The nanobody covered a helical surface on serine-tRNA ligase from Spirochaetota, where lysines, arginines and glutamates surrounded a few nonpolar side chains. Every structure and outcome described here was computed, and none was measured.

Target sequence: MTFSEKIKNIVNTGLDTSKDILAKAGEKAQQWGEMGVLKVEIVQLRSQAEKMTARLGAEVYEVLVEKGQKTVSRETPAVREILEKISELEKSVQEKEAQFRKLGGKEEDLNKA

Starting nanobody: QVQLQESGGGLVQPGGSLRLSCAASGFTFFLEGMNWVRQAPGEGREWVSSISSTGRRTYYADSVKGRFTIARDNVKNTLYLLMDSLKSDDTAVYYCARSFLASDPDLSRFDSWGQGTQVTVSS

A model of the two together, with the target as the first chain:
């Protein structure tokens, strides 16, 4: 197993855990209220963004080091697709953050989570 | 729990059309690549088509290019395969499957699979 494959596996495990928490967050509205659900969603979406960036790094390392290619660009297929995922994730995070602020939430409340 | 449920299969005459659907739940659909794979009787699985998480990039096996269209609805969490100009050798069980990337349609990297829906093209 290559180093990039080891990193991809570690990151994918973290992504799966974060996706599971995010998928279940909506079911907690009765327990947590709308603010509580938004807090968990924002924290998990931010965590996915961190992990997606790490996944991008593993792809770049594979291309440049393990495959020995001299360059990588935003048109490299795996890179291009991950950059598109990060862009969509950023939009989702920003939307949830706006909803959170509209309900009176503050950035400091998210850092406690 | 990740769940993928295909529907829309059936019996159709050659030259006919079908639309397959795959309802997805238990994961963040808009972040995942999605794929269609088929398996004809007595044969191995054959990759058919892939679509990126945003829907901007689509990929097709040569055998279906120009006849099949993959699409997704990220609001309804549903994957589609529009099949036109069907031939008898399109007869197979069709599966939807999840992947991290659509640009690398390696079946060994598909991490969740539906139960399949039967498509039969017969006169």
């Amino acid at each position: 197993m290559t180093f990039s494959e080891k990193i991809k596996n570690i990151v994918n495990t973290g992504l799966d855990t974060s996706k599971d928490i995010l998928a279940k967050a909506g079911e907690k509205a009765q327990q947590w209220g709308e603010m509580g659900v938004l807090k968990v969603e924002i924290v998990q979406l931010r965590s996915q963004a961190e992990k997606m960036t790490a996944r991008l790094g593993a792809e770049v390392y594979e291309v440049l080091v393990e495959k020995g290619q001299k360059t990588v660009s935003r048109e490299t297929p795996a890179v291009r697709e991950i950059l598109e995922k990060i862009s969509e994730l950023e939009k989702s995070v920003q939307e949830k953050e706006a909803q959170f602020r509209k309900l009176g939430g503050k950035e400091e409340d998210l850092n406690k989570a | 729990q990740v769940q993928l449920q295909e529907s829309g299969g059936g019996l159709v005459q050659p030259g006919g059309s079908l639309r397959l659907s795959c309802a997805a739940s238990g994961f963040t659909f808009f972040l995942e690549g999605m794929n269609w794979v088929r398996q004809a009787p007595g044969e191995g699985r054959e990759w058919v088509s892939s679509i990126s998480s945003t829907g901007r990039r689509t990929y097709y096996a040569d055998s279906v290019k120009g006849r099949f269209t993959i699409a997704r609805d990220n609001v309804k969490n549903t994957l589609y395969l529009l099949m036109d100009s069907l031939k008898s050798d399109d007869t197979a069980v069709y599966y939807c499957a999840r992947s991290f990337l659509a640009s690398d349609p390696d079946l060994s990297r598909f991490d969740s699979w539906g139960q399949g829906t039967q498509v039969t093209v017969s006169s």

Numbering is sequential along each chain, with no antibody scheme. All mutations were in the nanobody, and each design was built from and compared with the working design, meaning the best so far.

## Design 1: S53K + L101R

S53 in CDR2 only grazed the target's E81 and K85, while L101 in CDR3 rested against its A78 and E81. The predicted effect was strongly negative, and the starting sequence remained the working design. No reliable binding pose emerged. Positive charges might seem suited to a glutamate's neighbourhood, but arginine may have fitted poorly against nonpolar A78, and lysine may have been repelled by K85.

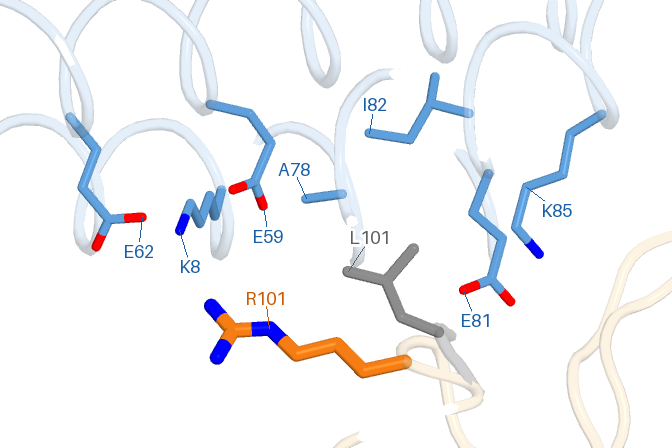
L101R overlaid on the earlier pose near target A78, E81 and I82, with the old side chain gray, the new one orange and target residues blue. Each close-up shows one of several predicted models, with close polar atoms joined by dashes; the text counts only contacts that most of the models share.

## Design 2: L31Y + F100Q

L31 in CDR1 touched target L89, and F100 in CDR3 lay among target L15, M52, R55, I82 and K85. Both made backbone hydrogen bonds to K85. This design came out far behind in the prediction and was dropped. It could not be placed with confidence, perhaps because glutamine gave up nonpolar packing or tyrosine needed too much room.

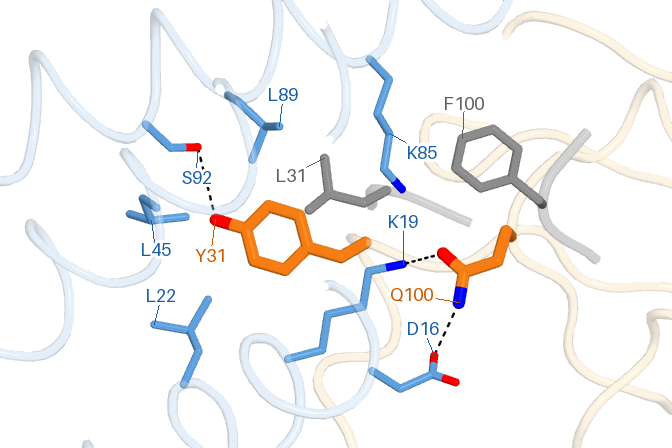
F100Q and L31Y with target K19, L22, K85 and L89.

## Design 3: A102N + S103M

Both CDR3 residues made backbone hydrogen bonds to target E81, and S103 also bonded to it through its side chain. Predicted binding was greatly reduced, so neither mutation was kept. There was no dependable pose to inspect. Losing the serine hydroxyl and enlarging both residues plausibly disturbed the loop's fit around E81.

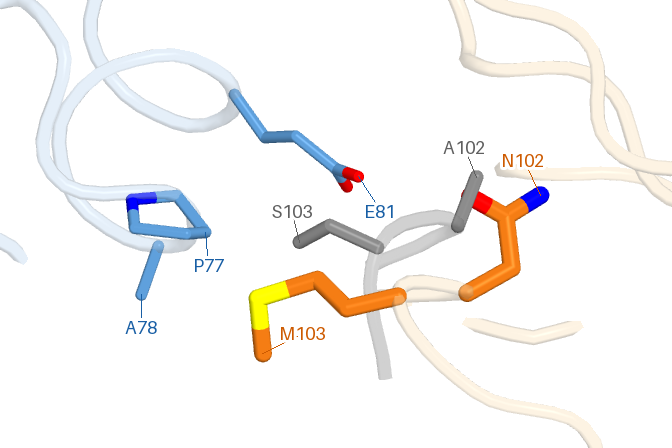
S103M and A102N beside target P77, A78 and E81.

## Design 4: T28Q + A102N

T28 in CDR1 leaned on target L22, and A102 had its backbone bond to target E81. The pair was far inferior by the score and was discarded, with its placement unresolved. Sharing A102N with design 3 made that mutation a suspect, although it was never tested alone.

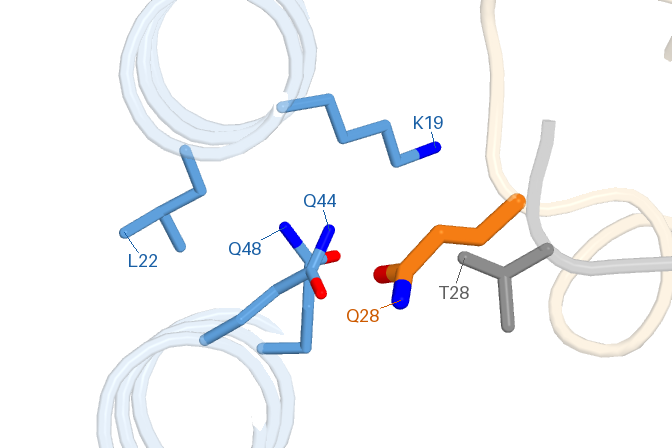
T28Q with target K19, L22, Q44 and Q48.

## Design 5: T54N + Y59F

In CDR2, T54 sat against target E88 and Y59 just brushed target R80. Predicted binding was essentially unchanged, and the working design stayed. N54 still met E88, while F59 had no lasting contact. Apparently another small polar residue could serve at 54, and the tyrosine hydroxyl added little in this pose.

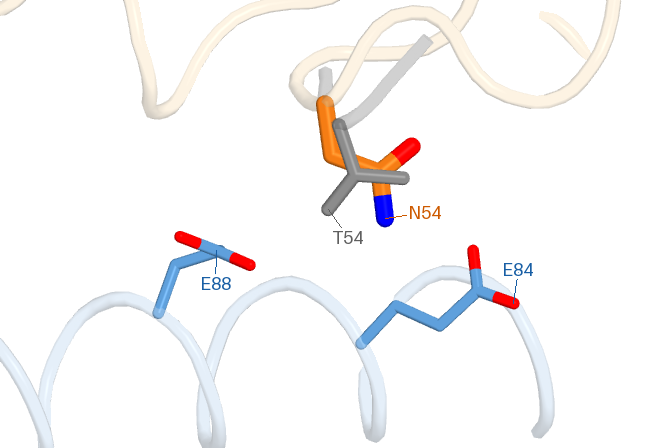
T54N next to target E84 and E88.

## Design 6: R57Y + L101F

R57 in CDR2 formed a salt bridge with target E84 but also lay against the like-charged target R80. L101 contacted target A78 and E81. The predicted effect was positive, and this became the working design.

Y57 lay against R80 and E84, and F101 kept the leucine's partners while reaching target E59 and I82. Binder S52 and S53 gained hydrogen bonds to E84, though binder F30 lost target S92. Relief of charge repulsion and the broader surface of the phenyl ring could both have helped.

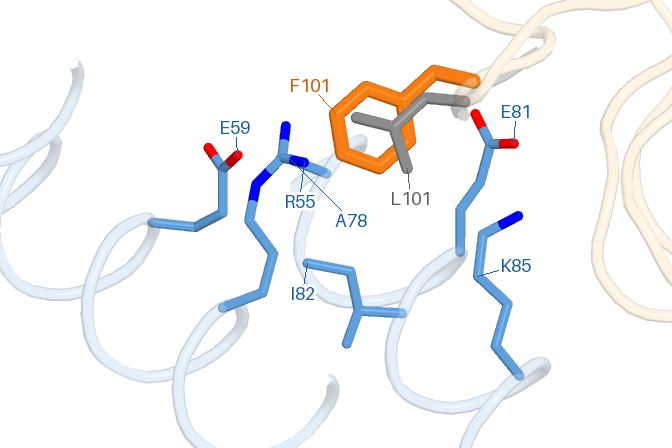
L101F among target E59, A78, E81 and I82.

## Design 7: T28R + E32W + F101K

T28 was now only lightly in touch with target K19 and L22. E32 in CDR1 had a salt bridge to K19, and F101 covered target E59, A78, E81 and I82. Predicted binding was sharply reduced, and the mutations were abandoned. No convincing complex formed. Likely costs included the removed salt bridge, a new positive charge near K19 and the missing ring at 101.

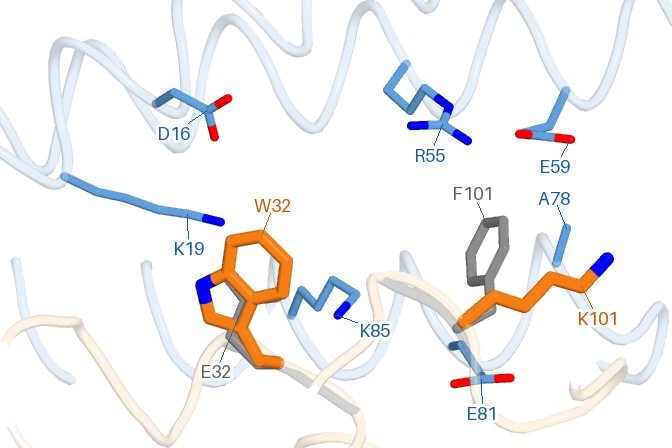
F101K and E32W overlaid on the earlier pose, with target K19, E59, A78 and E81.

## Design 8: E32D + R56K + D104E

E32 paired with target K19, R56 in CDR2 skimmed target E84, and D104 in CDR3 had no consistent partner. The design was superior by the score, and all three mutations were carried forward.

D32 kept the salt bridge, and K56 and E104 remained peripheral. Nearby, binder T28, F30 and L31 gained packing against target K19, L89 and Q48, respectively, while binder S53 lost its bond to E84. The shorter aspartate may have drawn CDR1 closer, but the mutated residues' own contacts did not explain the gain.

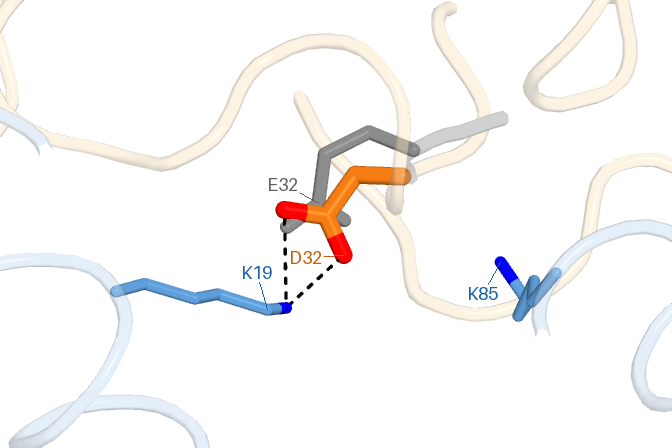
E32D with target K19 and K85.

## Design 9: G26M + T54H

G26 in CDR1 hovered near target D20 and A23. T54 now hydrogen-bonded to target E84 and rested on both E84 and E88. The prediction put this design behind, so it was set aside. M26 found no stable partner, and H54 traded the side-chain bond to E84 for one to E88. Binder L31 lost its packing on target M52 and K85, which may have outweighed new contacts made by binder F27 and S52.

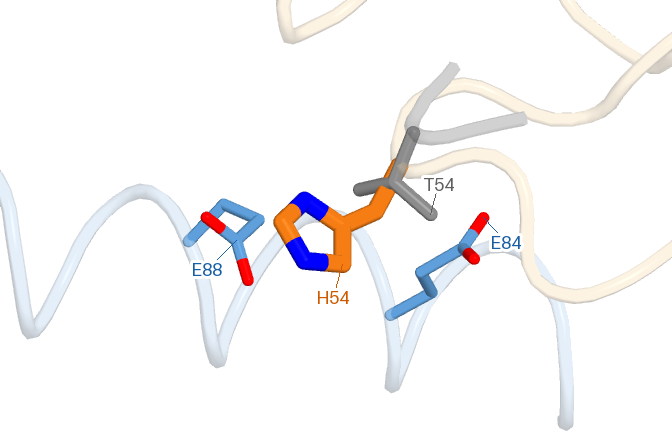
T54H beside target E84 and E88.

## Design 10: T28Q + K56R

T28 lay against target K19 and L22, while K56 scarcely reached target E84. The predicted effect was about neutral, and neither mutation was adopted. Q28 hydrogen-bonded to target Q48, R56 stayed marginal, and binder S53 regained its bond to E84. Binder L31, however, lost target K19, Q48 and M52, so gains and losses probably cancelled. Tolerance of T28Q here added to the suspicion of A102N in design 4.

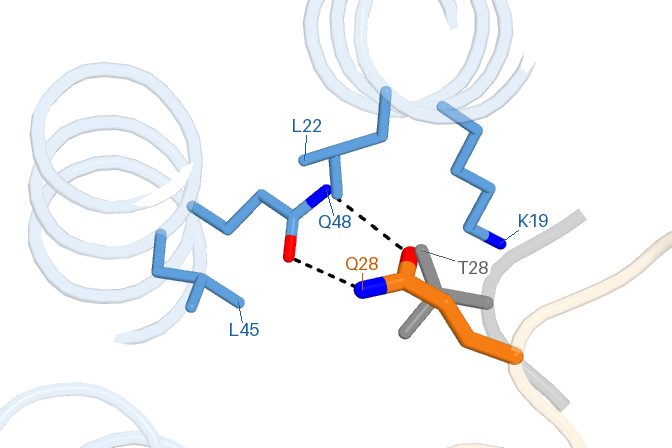
T28Q near target K19, L22, L45 and Q48.

## Design 11: T28S + S53Y + T54K

T28 contacted target K19 and L22, S53 sat at the fringe of target E84 and K85, and T54 bonded to E84 and touched target E88. The result was far inferior by the score and was not kept. Its pose was too uncertain to interpret. As in design 1, a large residue had replaced S53, hinting at limited room there, although losing the T54 hydroxyl could also have mattered.

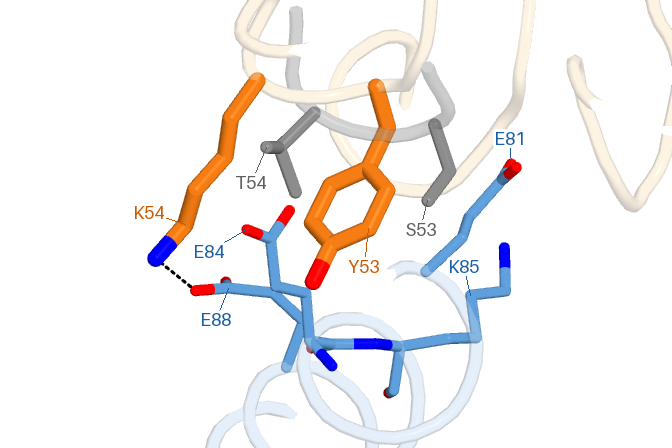
S53Y and T54K with target E81, E84, K85 and E88.

## Design 12: T28K + K56Y + Y57R

T28 rested on target K19 and L22, K56 grazed target E84, and Y57 lay on target R80. A large negative predicted effect left the working design in place. No trustworthy pose was found. Lysine near K19 and the restored arginine near R80 would each have faced a like charge, so repulsion was a reasonable explanation.

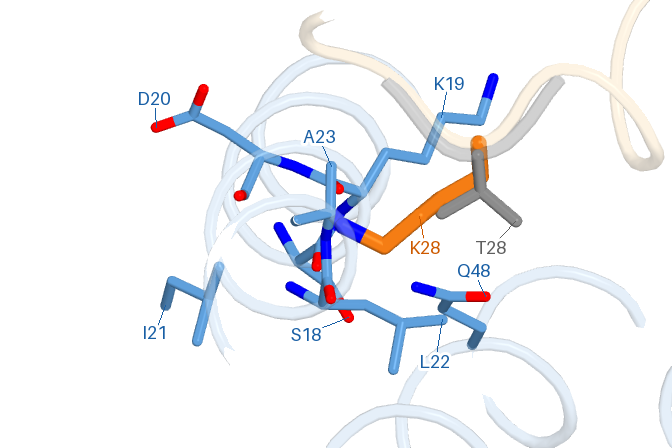
T28K overlaid on the earlier pose near target K19, L22 and Q48.

## Design 13: T28D + D32F + F100E

T28 touched target K19 and L22, and D32 was paired with K19. F100 lay against target M52, R55 and K85, with a backbone bond to K85. The design came out far behind in the prediction and was rejected.

D28 barely reached L22, and F32 touched K19 without a salt bridge. E100 formed salt bridges with K19 and K85, but sat near the like-charged target D16 and no longer packed against M52 or R55. The new ion pairs apparently did not repay the lost aromatic packing and a looser CDR1.

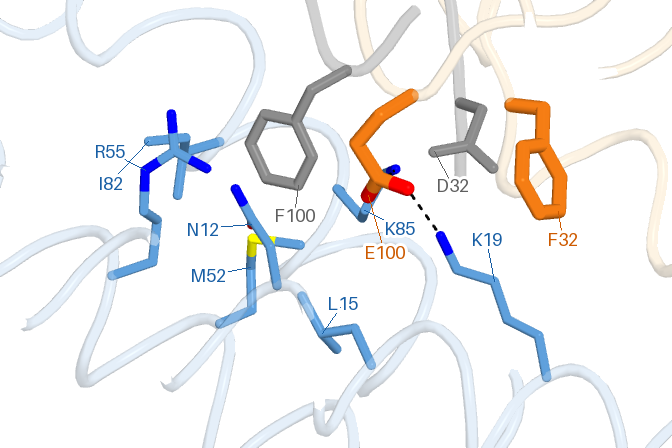
F100E and D32F with target K19, M52, R55 and K85.

## Design 14: T28D + F30N + F101Y

T28 again started on target K19 and L22. F30 in CDR1 lay on target E88 and L89, and F101 on target E59, A78, E81 and I82. Predicted binding was improved, making this the new working design.

The nanobody shifted on the target. D28 met target Q48 and formed a salt bridge with K51, while N30 hydrogen-bonded to Q48 and made a backbone bond to target K85. Y101 kept the ring's partners except I82. Binder D32 now paired with target R55, and binder L31 left K19 and L89 for K51 and a backbone bond to R55. This polar network probably suited the charged helices better, though no single mutation could be credited.

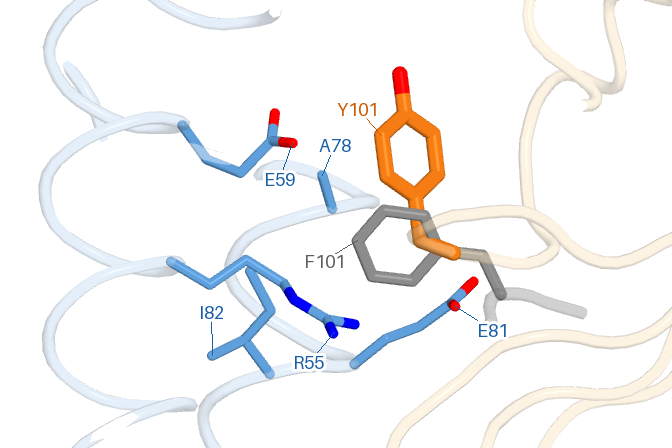
F101Y among target R55, E59, A78, E81 and I82.

## Design 15: N30F + T54G + F100H

N30 bonded to target Q48 and K85, and T54 touched target E84 and K85. In the shifted pose, F100 lay against target K8 and R55, with a backbone bond to R55. The predicted effect was heavily negative, and nothing was retained.

F30 gained packing but lost the Q48 hydrogen bond, G54 made almost no contact, and binder D28 lost its salt bridge to target K51. H100 kept the old contacts and added a hydrogen bond to target N12. The visible losses thus lay in CDR1 and CDR2, although histidine's greater polarity might also have cost something.

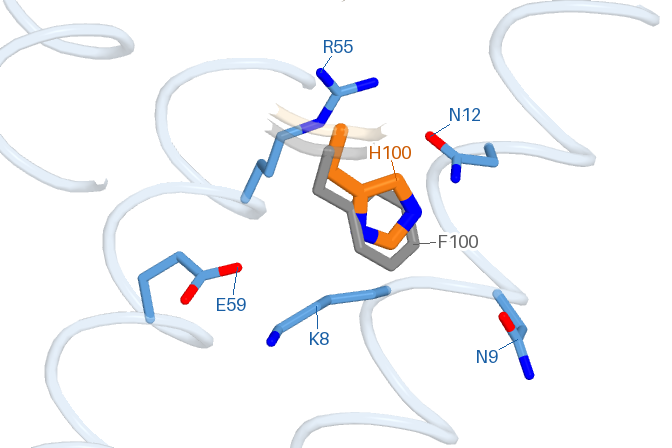
F100H near target K8, N12 and R55.

## Design 16: N30F + D32F + Y101H

N30 held target Q48 and K85, D32 paired with target R55, and Y101 covered target E59, A78 and E81. Predicted binding was much reduced, and the working design stood. The variant had no well-defined placement. Phenylalanines could supply neither the Q48 hydrogen bond nor the R55 salt bridge, which probably undermined CDR1, and histidine offered a smaller ring.

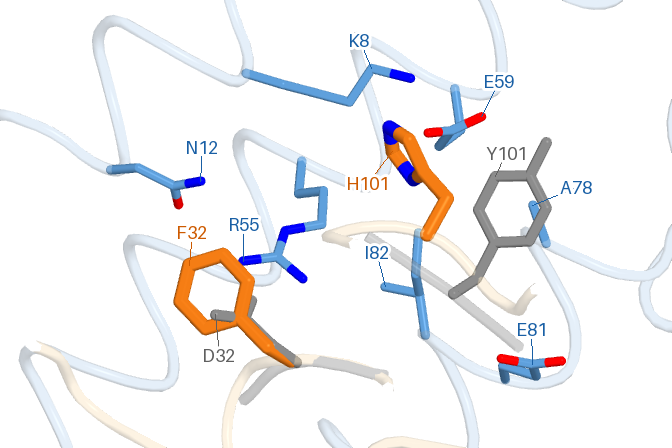
Y101H and D32F overlaid on the earlier pose, with target R55, E59, A78 and E81.

## Design 17: N30E + S103N

N30 had its bonds to target Q48 and K85, and S103 held target E81 through both backbone and side chain. This pair was inferior by the score and was dropped. E30 kept its predecessor's bonds and added a salt bridge to target K19, and binder R98 gained one to target D16. However, binder D28 lost its pairing with target K51, and N103 touched target P77 but gave up the side-chain bond to E81. Those losses seemingly counted for more.

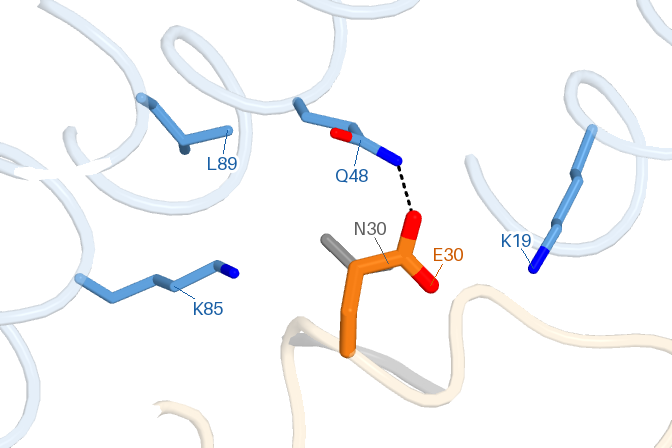
N30E with target K19, Q48, K85 and L89.

## Design 18: N30Q + S103T + R109N

N30 bonded to target Q48 and K85, and S103 to target E81. R109 in CDR3 formed salt bridges with target E5 and E62, close to the like-charged K8. The design came out behind in the prediction and was not adopted. Q30 kept both partners, but N109 had no persistent contact. T103 touched target P77 and, despite its hydroxyl, lost the side-chain bond to E81. Either that loss or the missing salt bridges could have explained the result.

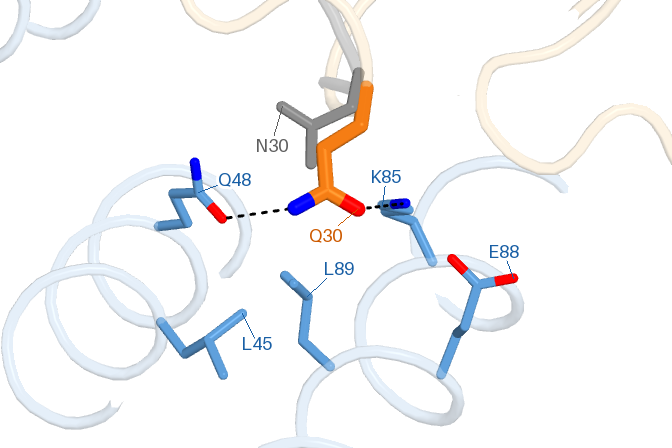
N30Q near target Q48, K85, E88 and L89.

## What the predictions favored

Design 14 was the best overall, far superior to the start by the score and with a confidently predicted interface. It carried T28D + F30N + E32D + R56K + R57Y + L101Y + D104E.

Final nanobody: QVQLQESGGGLVQPGGSLRLSCAASGFDFNLDGMNWVRQAPGEGREWVSSISSTGKYTYYADSVKGRFTIARDNVKNTLYLLMDSLKSDDTAVYYCARSFYASEPDLSRFDSWGQGTQVTVSS

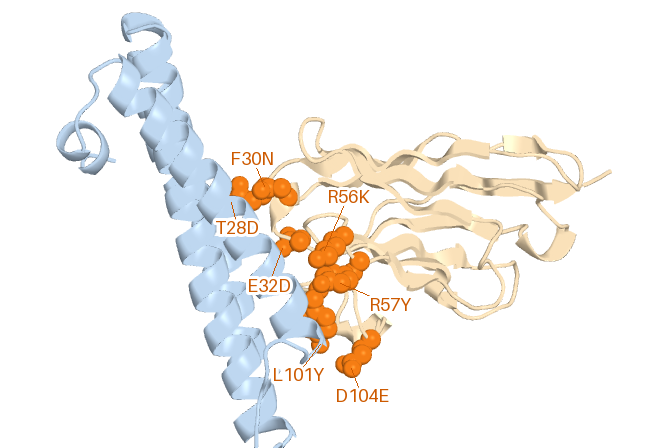
The whole final complex, with the target pale blue, the binder pale orange and side chains that differ from the start as orange spheres.

Because mutations always came in groups, the preferences at single positions are inferences. In CDR1, the predictions favored short acidic residues at 28 and 32, facing target K51 and R55, and a small amide at 30 to bond with target Q48. Between them, leucine at 31 supplied nonpolar packing around target M52.

In CDR3, they favored phenylalanine at 100 against target K8 and R55, and phenylalanine or tyrosine at 101 over target E59, A78 and E81. Such rings can suit a charged surface because long charged side chains have nonpolar stems. Small A102 and S103 held E81 by hydrogen bonds, and R109 reached target E5 and E62. In CDR2, the preference was for small polar residues at 53 and 54 and an uncharged aromatic at 57 beside target R80.

The predictions argued against charged replacements for the rings at 100 and 101, positive charge at 28 or 57, aromatics at 32, and extra bulk at 53, 102 or 103. They also disfavored new salt bridges that came at the expense of existing packing or hydrogen bonds.